Reshaping a nanobody against TusB

The starting design was a nanobody of 120 residues, modelled with its binding loops and part of its framework lying against TusB, a sulfurtransferase complex subunit from Marinagarivorans algicola.

The target sequence, which may be one domain of the protein: MTLHIVSQNNPFVLKNCLAVAGPNDALVFINDGVYALATHAALVKRPLTYALAHDITTRGLTLNHLIEPLSYSQFVALSCQYNPVQSWY

The starting nanobody: QVQLQESGGGLVQPGGSLRLSCTASESISSMLSMGWYRQISGKERELVARITSRSREPDYSDSVKGRFTITRDNTKNTVYLQMNSLKRGDTAVYYCNAAWFRRNRFRNIWGQGTQVTVSS

Residues are numbered sequentially along each chain, with no antibody numbering scheme. Every structure and outcome here was computed, with each verdict resting on a predicted interface and none on an experiment.

The nanobody's CDR2 followed a target loop, where R50 hydrogen-bonded to the backbone of target L66, and R54 to that of target N64 and I67. In CDR1, L32 rested against target E68. From CDR3, F101 met the helical target residues Q74 and A77, while F106 nestled among target Y50, L70, Q74, A77 and L78 and made a backbone hydrogen bond to Q81. Nearby, binder N108 touched target L48, and framework residues Y37 and W110 leaned on target P47.

Each mutant carried several edits to the nanobody and was compared with the template, meaning the best design up to that point. At first, this was the starting design.

The first mutant, R50T+R54H+F106L, ranked far worse. It could not be placed reliably on the target, so only the old contacts offer clues. Both arginines that reached the backbone of the target loop were shortened, and a smaller leucine replaced the ring beside target Y50 and L78. Any of these changes could have contributed.

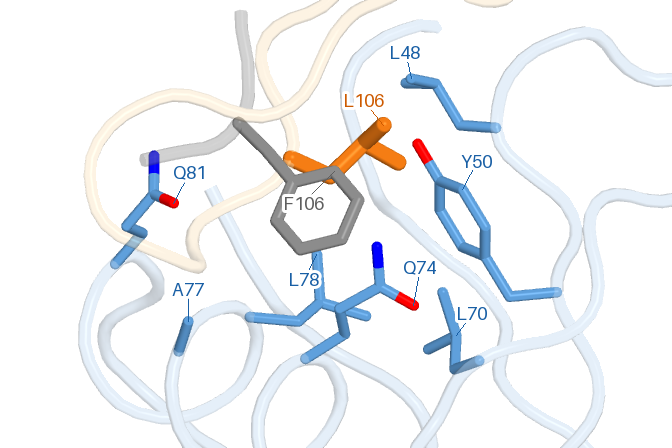
F106L, overlaid on the template's pose near target Y50, L70 and L78, with the old side chain gray, the new one orange and target residues blue. Dashes in these pictures mark polar contacts in a single prediction; the text goes by what most predictions agree on, which may be fewer bonds.

S53D+R105L+N108K was a poorer predicted binder, and its position was uncertain. Binder S53 and R105 had only grazed target E68 and Q81, while N108 had lain against target L48. An aspartate near a glutamate risks repulsion, and a charged lysine may be an awkward neighbor for leucine.

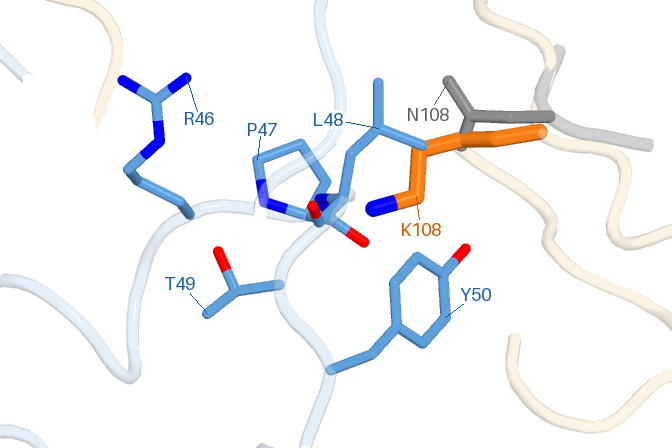
N108K, overlaid on the template's pose near target P47, L48 and Y50.

With L32H+R105N+F106Y, the modelled interface deteriorated, and no dependable arrangement emerged. Histidine made the binder's contact with target E68 more polar. Tyrosine kept the ring at binder position 106 but added a hydroxyl, which might be hard to accommodate near target L70 and L78.

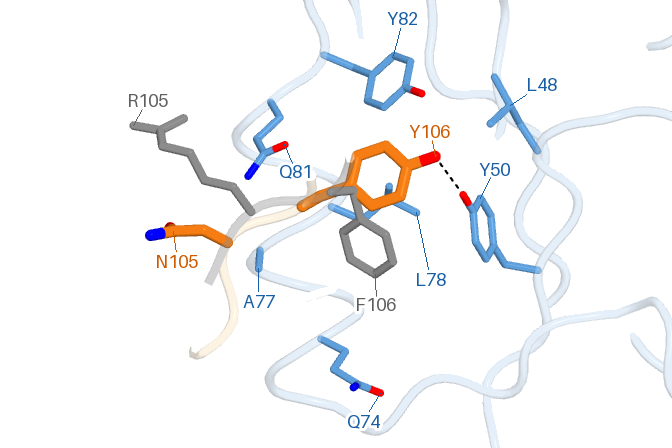
F106Y and R105N, with target Y50, L78 and Q81.

R54L+N104G+R105T ranked lower, again without a clear placement. Binder N104 and R105 had been at the fringe of the site, so the more obvious loss was R54. A leucine side chain cannot donate the hydrogen bonds that arginine had offered to the backbone of target N64 and I67.

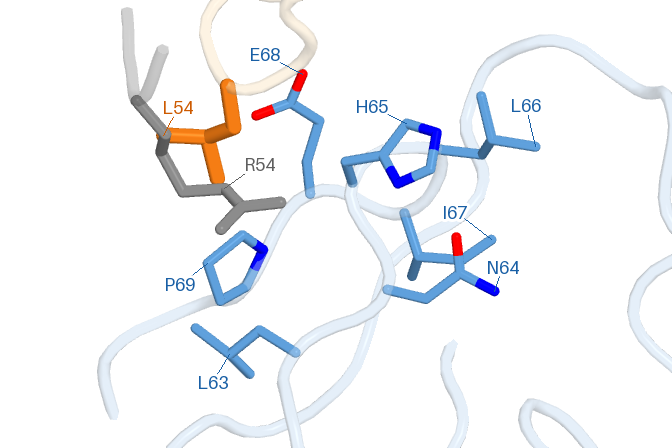
R54L beside target N64, I67 and P69.

R50L+F106L+N108T was predicted to diminish binding. How it sat remained unresolved, but the edits removed the binder's donor to the backbone of target L66, took away the ring beside target Y50 and put a branched side chain next to target L48. Their effects could not be separated.

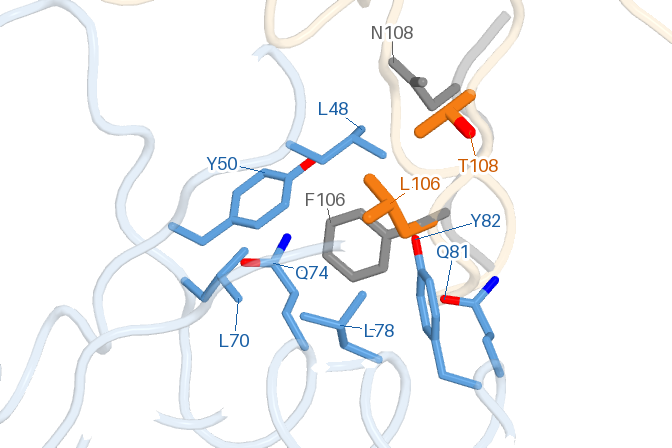
F106L and N108T, with target L48, Y50 and L78.

R50K+R54N+N104T ranked about the same, and the template was kept. The binder's new lysine still hydrogen-bonded to the backbone of target L66. Its asparagine held the bond to target I67 and the contact with P69, though not the bond to N64, and T104 stayed peripheral. Elsewhere, binder S53 gained hydrogen bonds to target E68, and F106 traded target L70 and Q74 for Y82. Apparently other donors could stand in for the arginines.

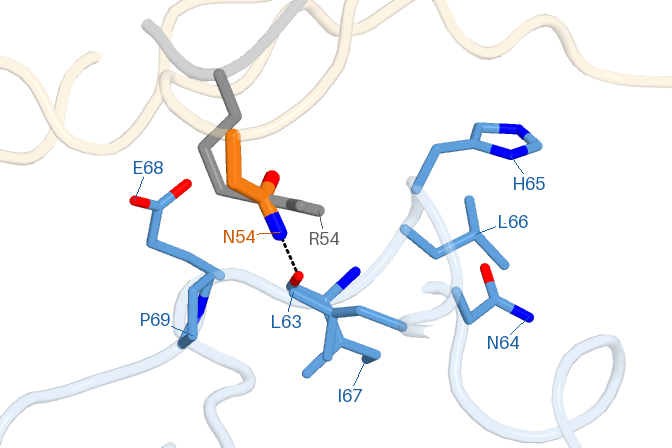
R54N beside target N64, I67 and P69.

L32V+R54I+N108T was a much poorer predicted binder, with no trustworthy pose. Each new side chain branches close to the backbone, which can restrict a loop. Valine also offered less reach toward target E68, and isoleucine had no donor for the backbone of target N64 or I67.

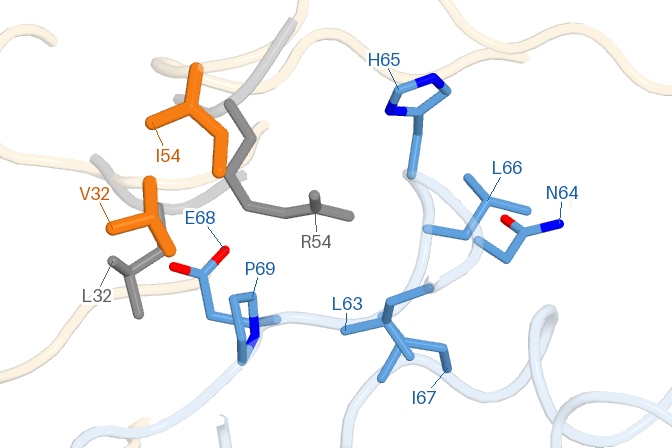
R54I and L32V, overlaid on the template's pose near target N64, I67, E68 and P69.

R50G+D59E+F106Y ranked far lower and could not be positioned with confidence. Glycine erased the side chain that had bonded to target L66, and glutamate lengthened another binder residue touching that leucine. The extra hydroxyl at binder position 106 was again a possible burden.

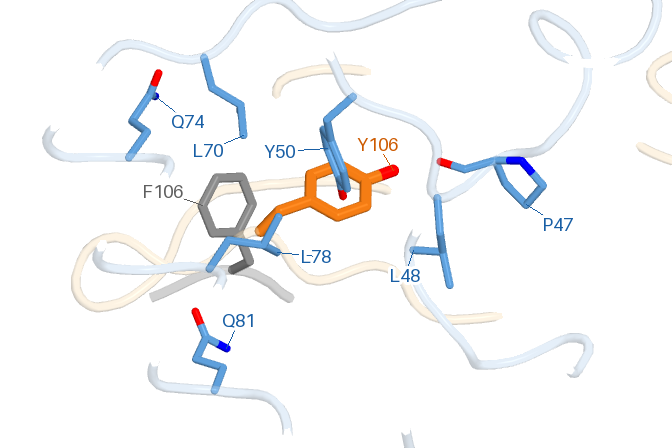
F106Y, overlaid on the template's pose near target Y50, L70 and L78.

L32W+S55A+N97F was predicted to boost binding greatly, and it became the template. Where leucine had met only target E68, the binder's tryptophan also reached target Y50. Binder N97 had made no consistent contact, but phenylalanine there lay against target P47 and L48. Alanine at binder position 55 loosened the contact with target H65.

The new rings probably helped by covering nonpolar surface, although neither was tested alone. Binder Y60 also gained a backbone hydrogen bond to target K45, and binder W110 a hydrogen bond to target N24. In this template, binder R50 bonded to the backbone of target V44, and binder D59 formed a salt bridge with target K45.

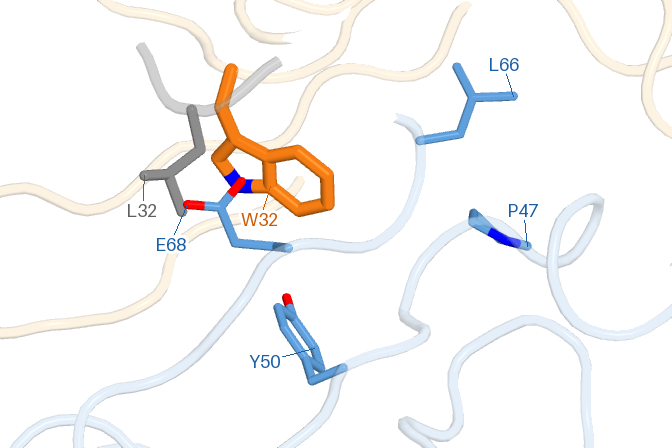
L32W, with target Y50 and E68.

Against this template, R50E+D59I+F106S ranked far worse, and its placement was unreliable. Glutamate could not replace arginine as a donor to the backbone of target V44, and isoleucine could not pair with the charge on target K45. Serine left little to fill the space among target Y50, L70 and L78.

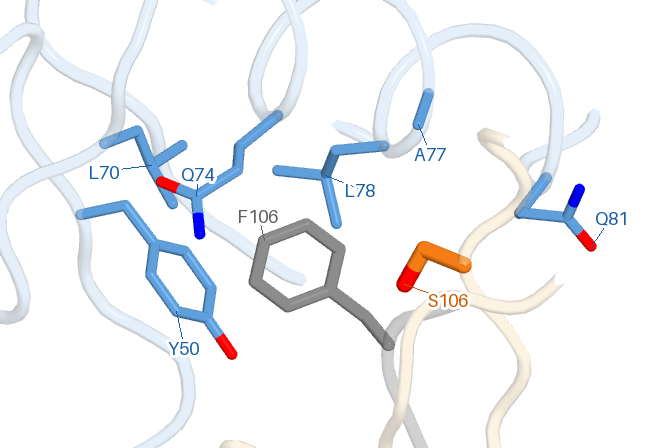
F106S among target Y50, L70, Q74 and L78.

The modelled interface deteriorated sharply with W32L+A55S+N104D. The restored leucine touched target E68 but no longer Y50, the restored serine returned to target H65, and the aspartate only brushed target A77. Binder F97 lost target P47, and binder Y60 lost its bond to target K45. New contacts, including a hydrogen bond from binder N108 to target Y50, did not compensate. This suggested that W32 mattered, though the other edits could share the blame.

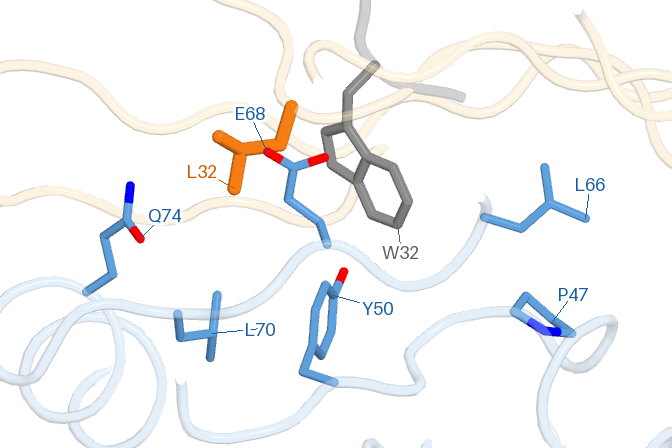
W32L, with target Y50 and E68.

R50K+F106D+N108V was also a far poorer predicted binder, with no settled pose. Lysine at binder position 50 had been tolerated in an earlier mutant, so suspicion fell more on its companions. Aspartate put a charge where the ring had met target L70 and L78, and valine changed the shape presented to target L48.

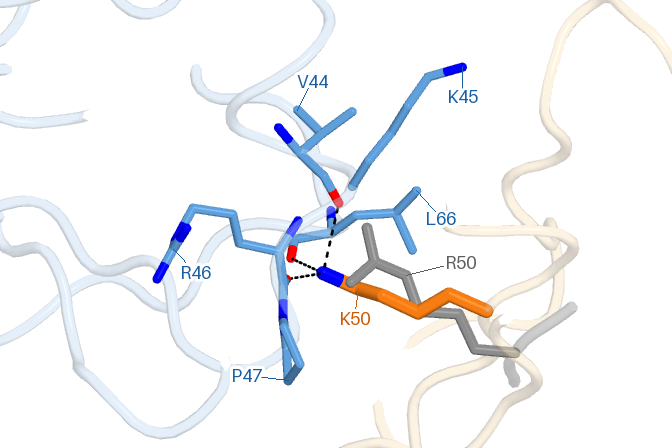
R50K beside target V44, K45 and L66.

R50K+F97P+F106L ranked lower, and the nanobody shifted on the target. Its lysine kept the bond to the backbone of target V44 and added one to L66. Proline, however, gave up the contacts with target P47 and L48. Leucine at binder position 106 retained target L78 and the backbone bond to Q81 and picked up Y82, but lost Y50, L70 and Q74. Reduced nonpolar coverage seems the likeliest explanation.

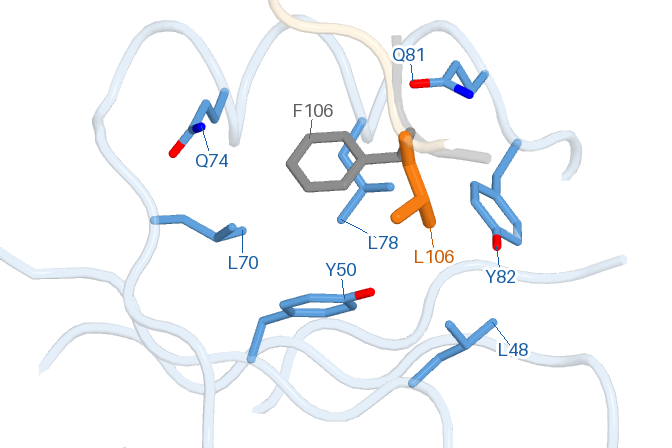
F106L among target Y50, L70, L78 and Y82.

R50W+F101R+R105S was predicted to diminish binding severely. The binder's tryptophan lay against target K45 and L66 but lacked arginine's bond to the V44 backbone. At binder position 101, arginine left target Q74 for a salt bridge with E68, while serine at 105 scarcely reached target Q81. Binder W110 also lost target P47, and binder Y60 its bond to K45. The new salt bridge apparently could not offset these losses.

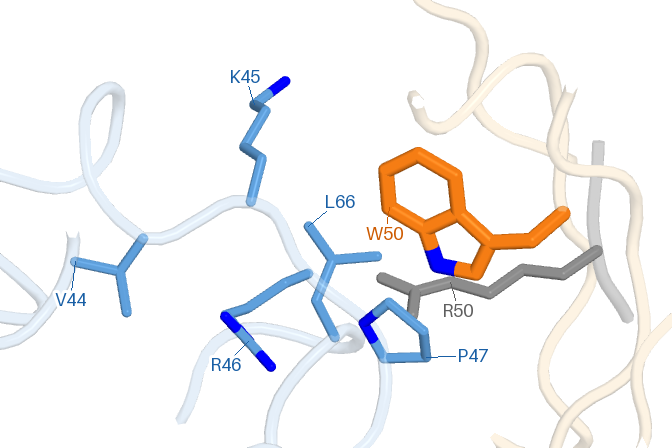
R50W beside target V44, K45 and L66.

T52N+A99L+R105H was a better predicted binder and became the template. Binder T52 had only skimmed target H65 and L66, whereas asparagine hydrogen-bonded to the L66 backbone and lay along I67 and E68. Leucine extended binder position 99 from a faint touch on target L48 to full contact with L48 and Y50. Histidine kept arginine's contact with target Q81.

Binder W32 also spread onto target P69, L70 and Q74, although binder R54 lost target H65 and P69, and binder Y60 lost its bond to K45. The added hydrogen bond and closer nonpolar fit plausibly outweighed the losses, but no edit could be credited alone.

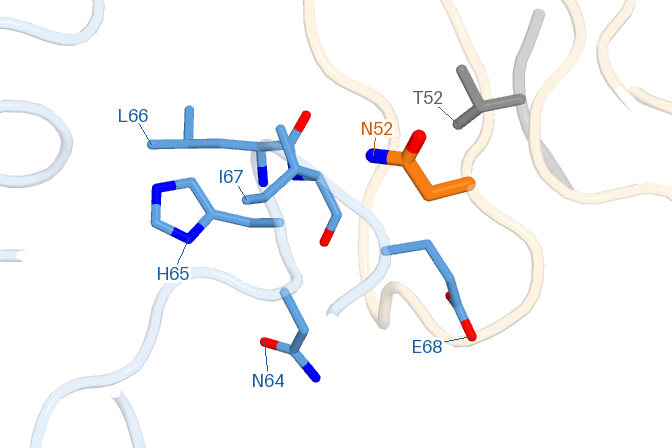
T52N beside target L66, I67 and E68.

R50D+S53L+F106G ranked far worse than this template and had no reliable placement. Binder R50 had been bonding to the backbone of target R46 and L66, and binder S53 to target E68. Neither replacement side chain could donate such bonds, and glycine removed the ring from between target Y50 and L78.

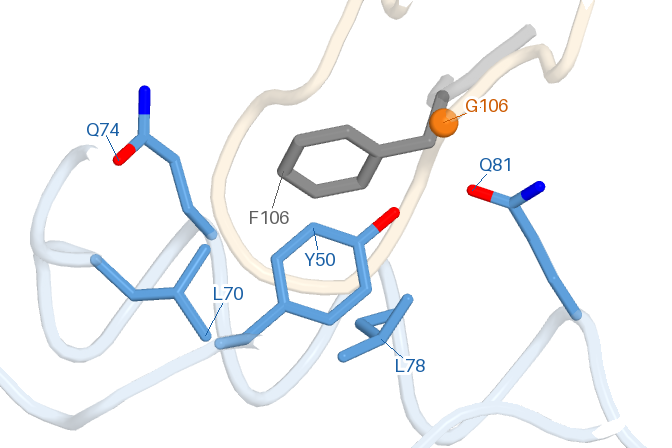
F106G, overlaid on the template's pose near target Y50, L70 and L78.

With L99F+F101Y+N104I, the modelled interface deteriorated greatly, leaving the pose in doubt. Phenylalanine may have been too bulky against target L48 and Y50, or tyrosine's hydroxyl unwelcome near target Q74 and A77. Binder N104 had hardly been involved. The old contacts did not explain so large a drop.

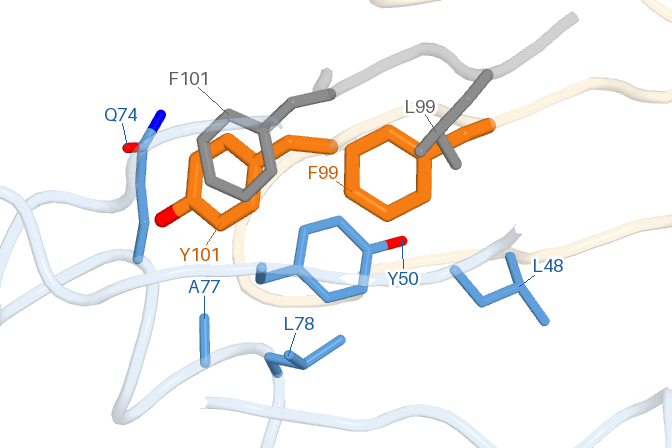
L99F and F101Y, with target L48, Y50, Q74 and A77.

N52T+F101D+H105N was a much poorer predicted binder that could not be placed securely. It restored the threonine that had not bonded to target L66, swapped the ring against target Q74 and A77 for a small acid, and shortened the residue meeting target Q81. Since earlier templates had managed with threonine, the charge at binder position 101 was a reasonable suspect.

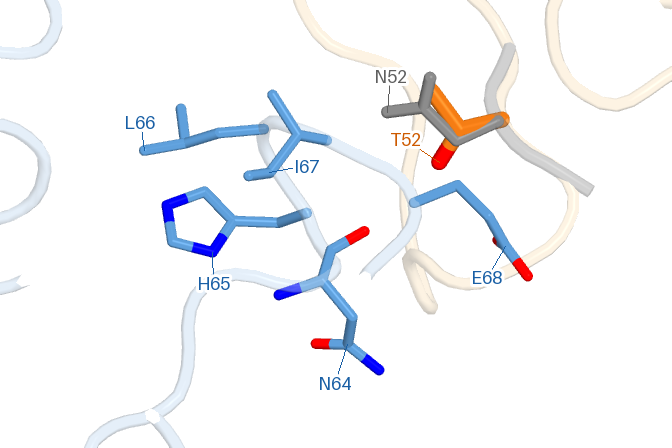
N52T, overlaid on the template's pose near target L66, I67 and E68.

E57N+F106V+N108F ranked far lower, with its position again uncertain. Binder E57 had only a slight contact with target H65. More probably, valine was too small to span target Y50, L70 and L78, or the new phenylalanine crowded target L48.

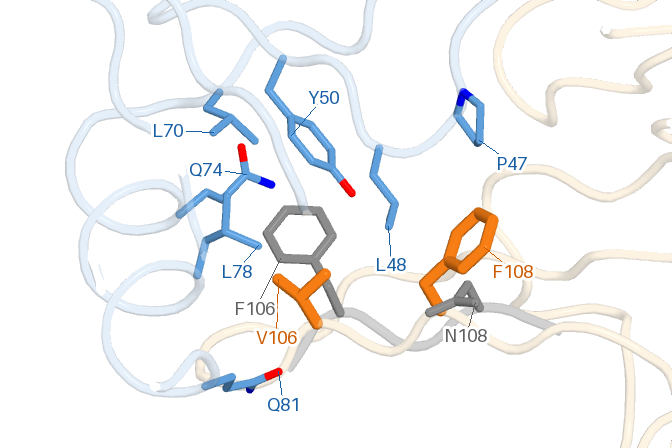
F106V and N108F, with target L48, Y50, L70 and L78.

The best design overall was therefore the template carrying L32W+T52N+S55A+N97F+A99L+R105H. It ranked far better than the start, although its predicted interface was only moderately confident.

Its sequence: QVQLQESGGGLVQPGGSLRLSCTASESISSMWSMGWYRQISGKERELVARINSRAREPDYSDSVKGRFTITRDNTKNTVYLQMNSLKRGDTAVYYCFALWFRRNHFRNIWGQGTQVTVSS

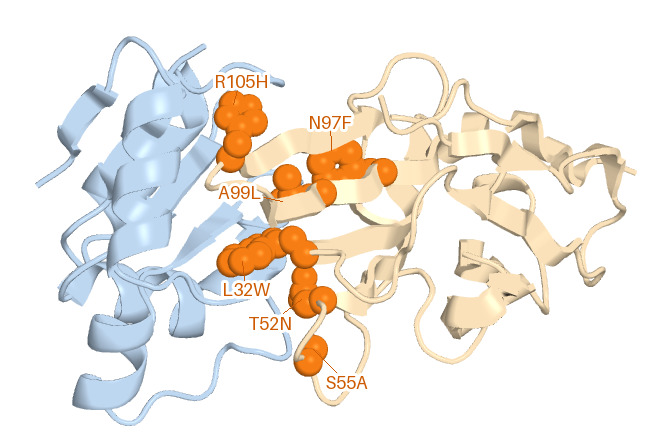
The whole final complex, with the target pale blue, the binder pale orange and the side chains that differ from the start as orange spheres.

For this target, the predictions favor broad nonpolar coverage of P47, L48, Y50, L70 and L78. On the binder, that meant a large ring at 32, phenylalanine at 97 and 106, and leucine at 99. Framework residues Y37 and W110 added cover over target P47, and binder F101 lay against target Q74 and A77.

Along the target's loops, the predictions favor hydrogen-bond donors facing the backbone: arginine or perhaps lysine at binder position 50, and asparagine at 52. Binder S53 and R54 supplied polar partners for target E68, and binder D59 supplied a negative charge for target K45.

The predictions argue against stripping those donors, or shrinking or adding polarity to the rings at binder positions 32, 97, 101 and 106. Every mutant that replaced binder F106 or N108 ranked lower. Because edits always came in groups, these preferences remain inferences about a modelled interface, and whether any of the designs really binds is unknown.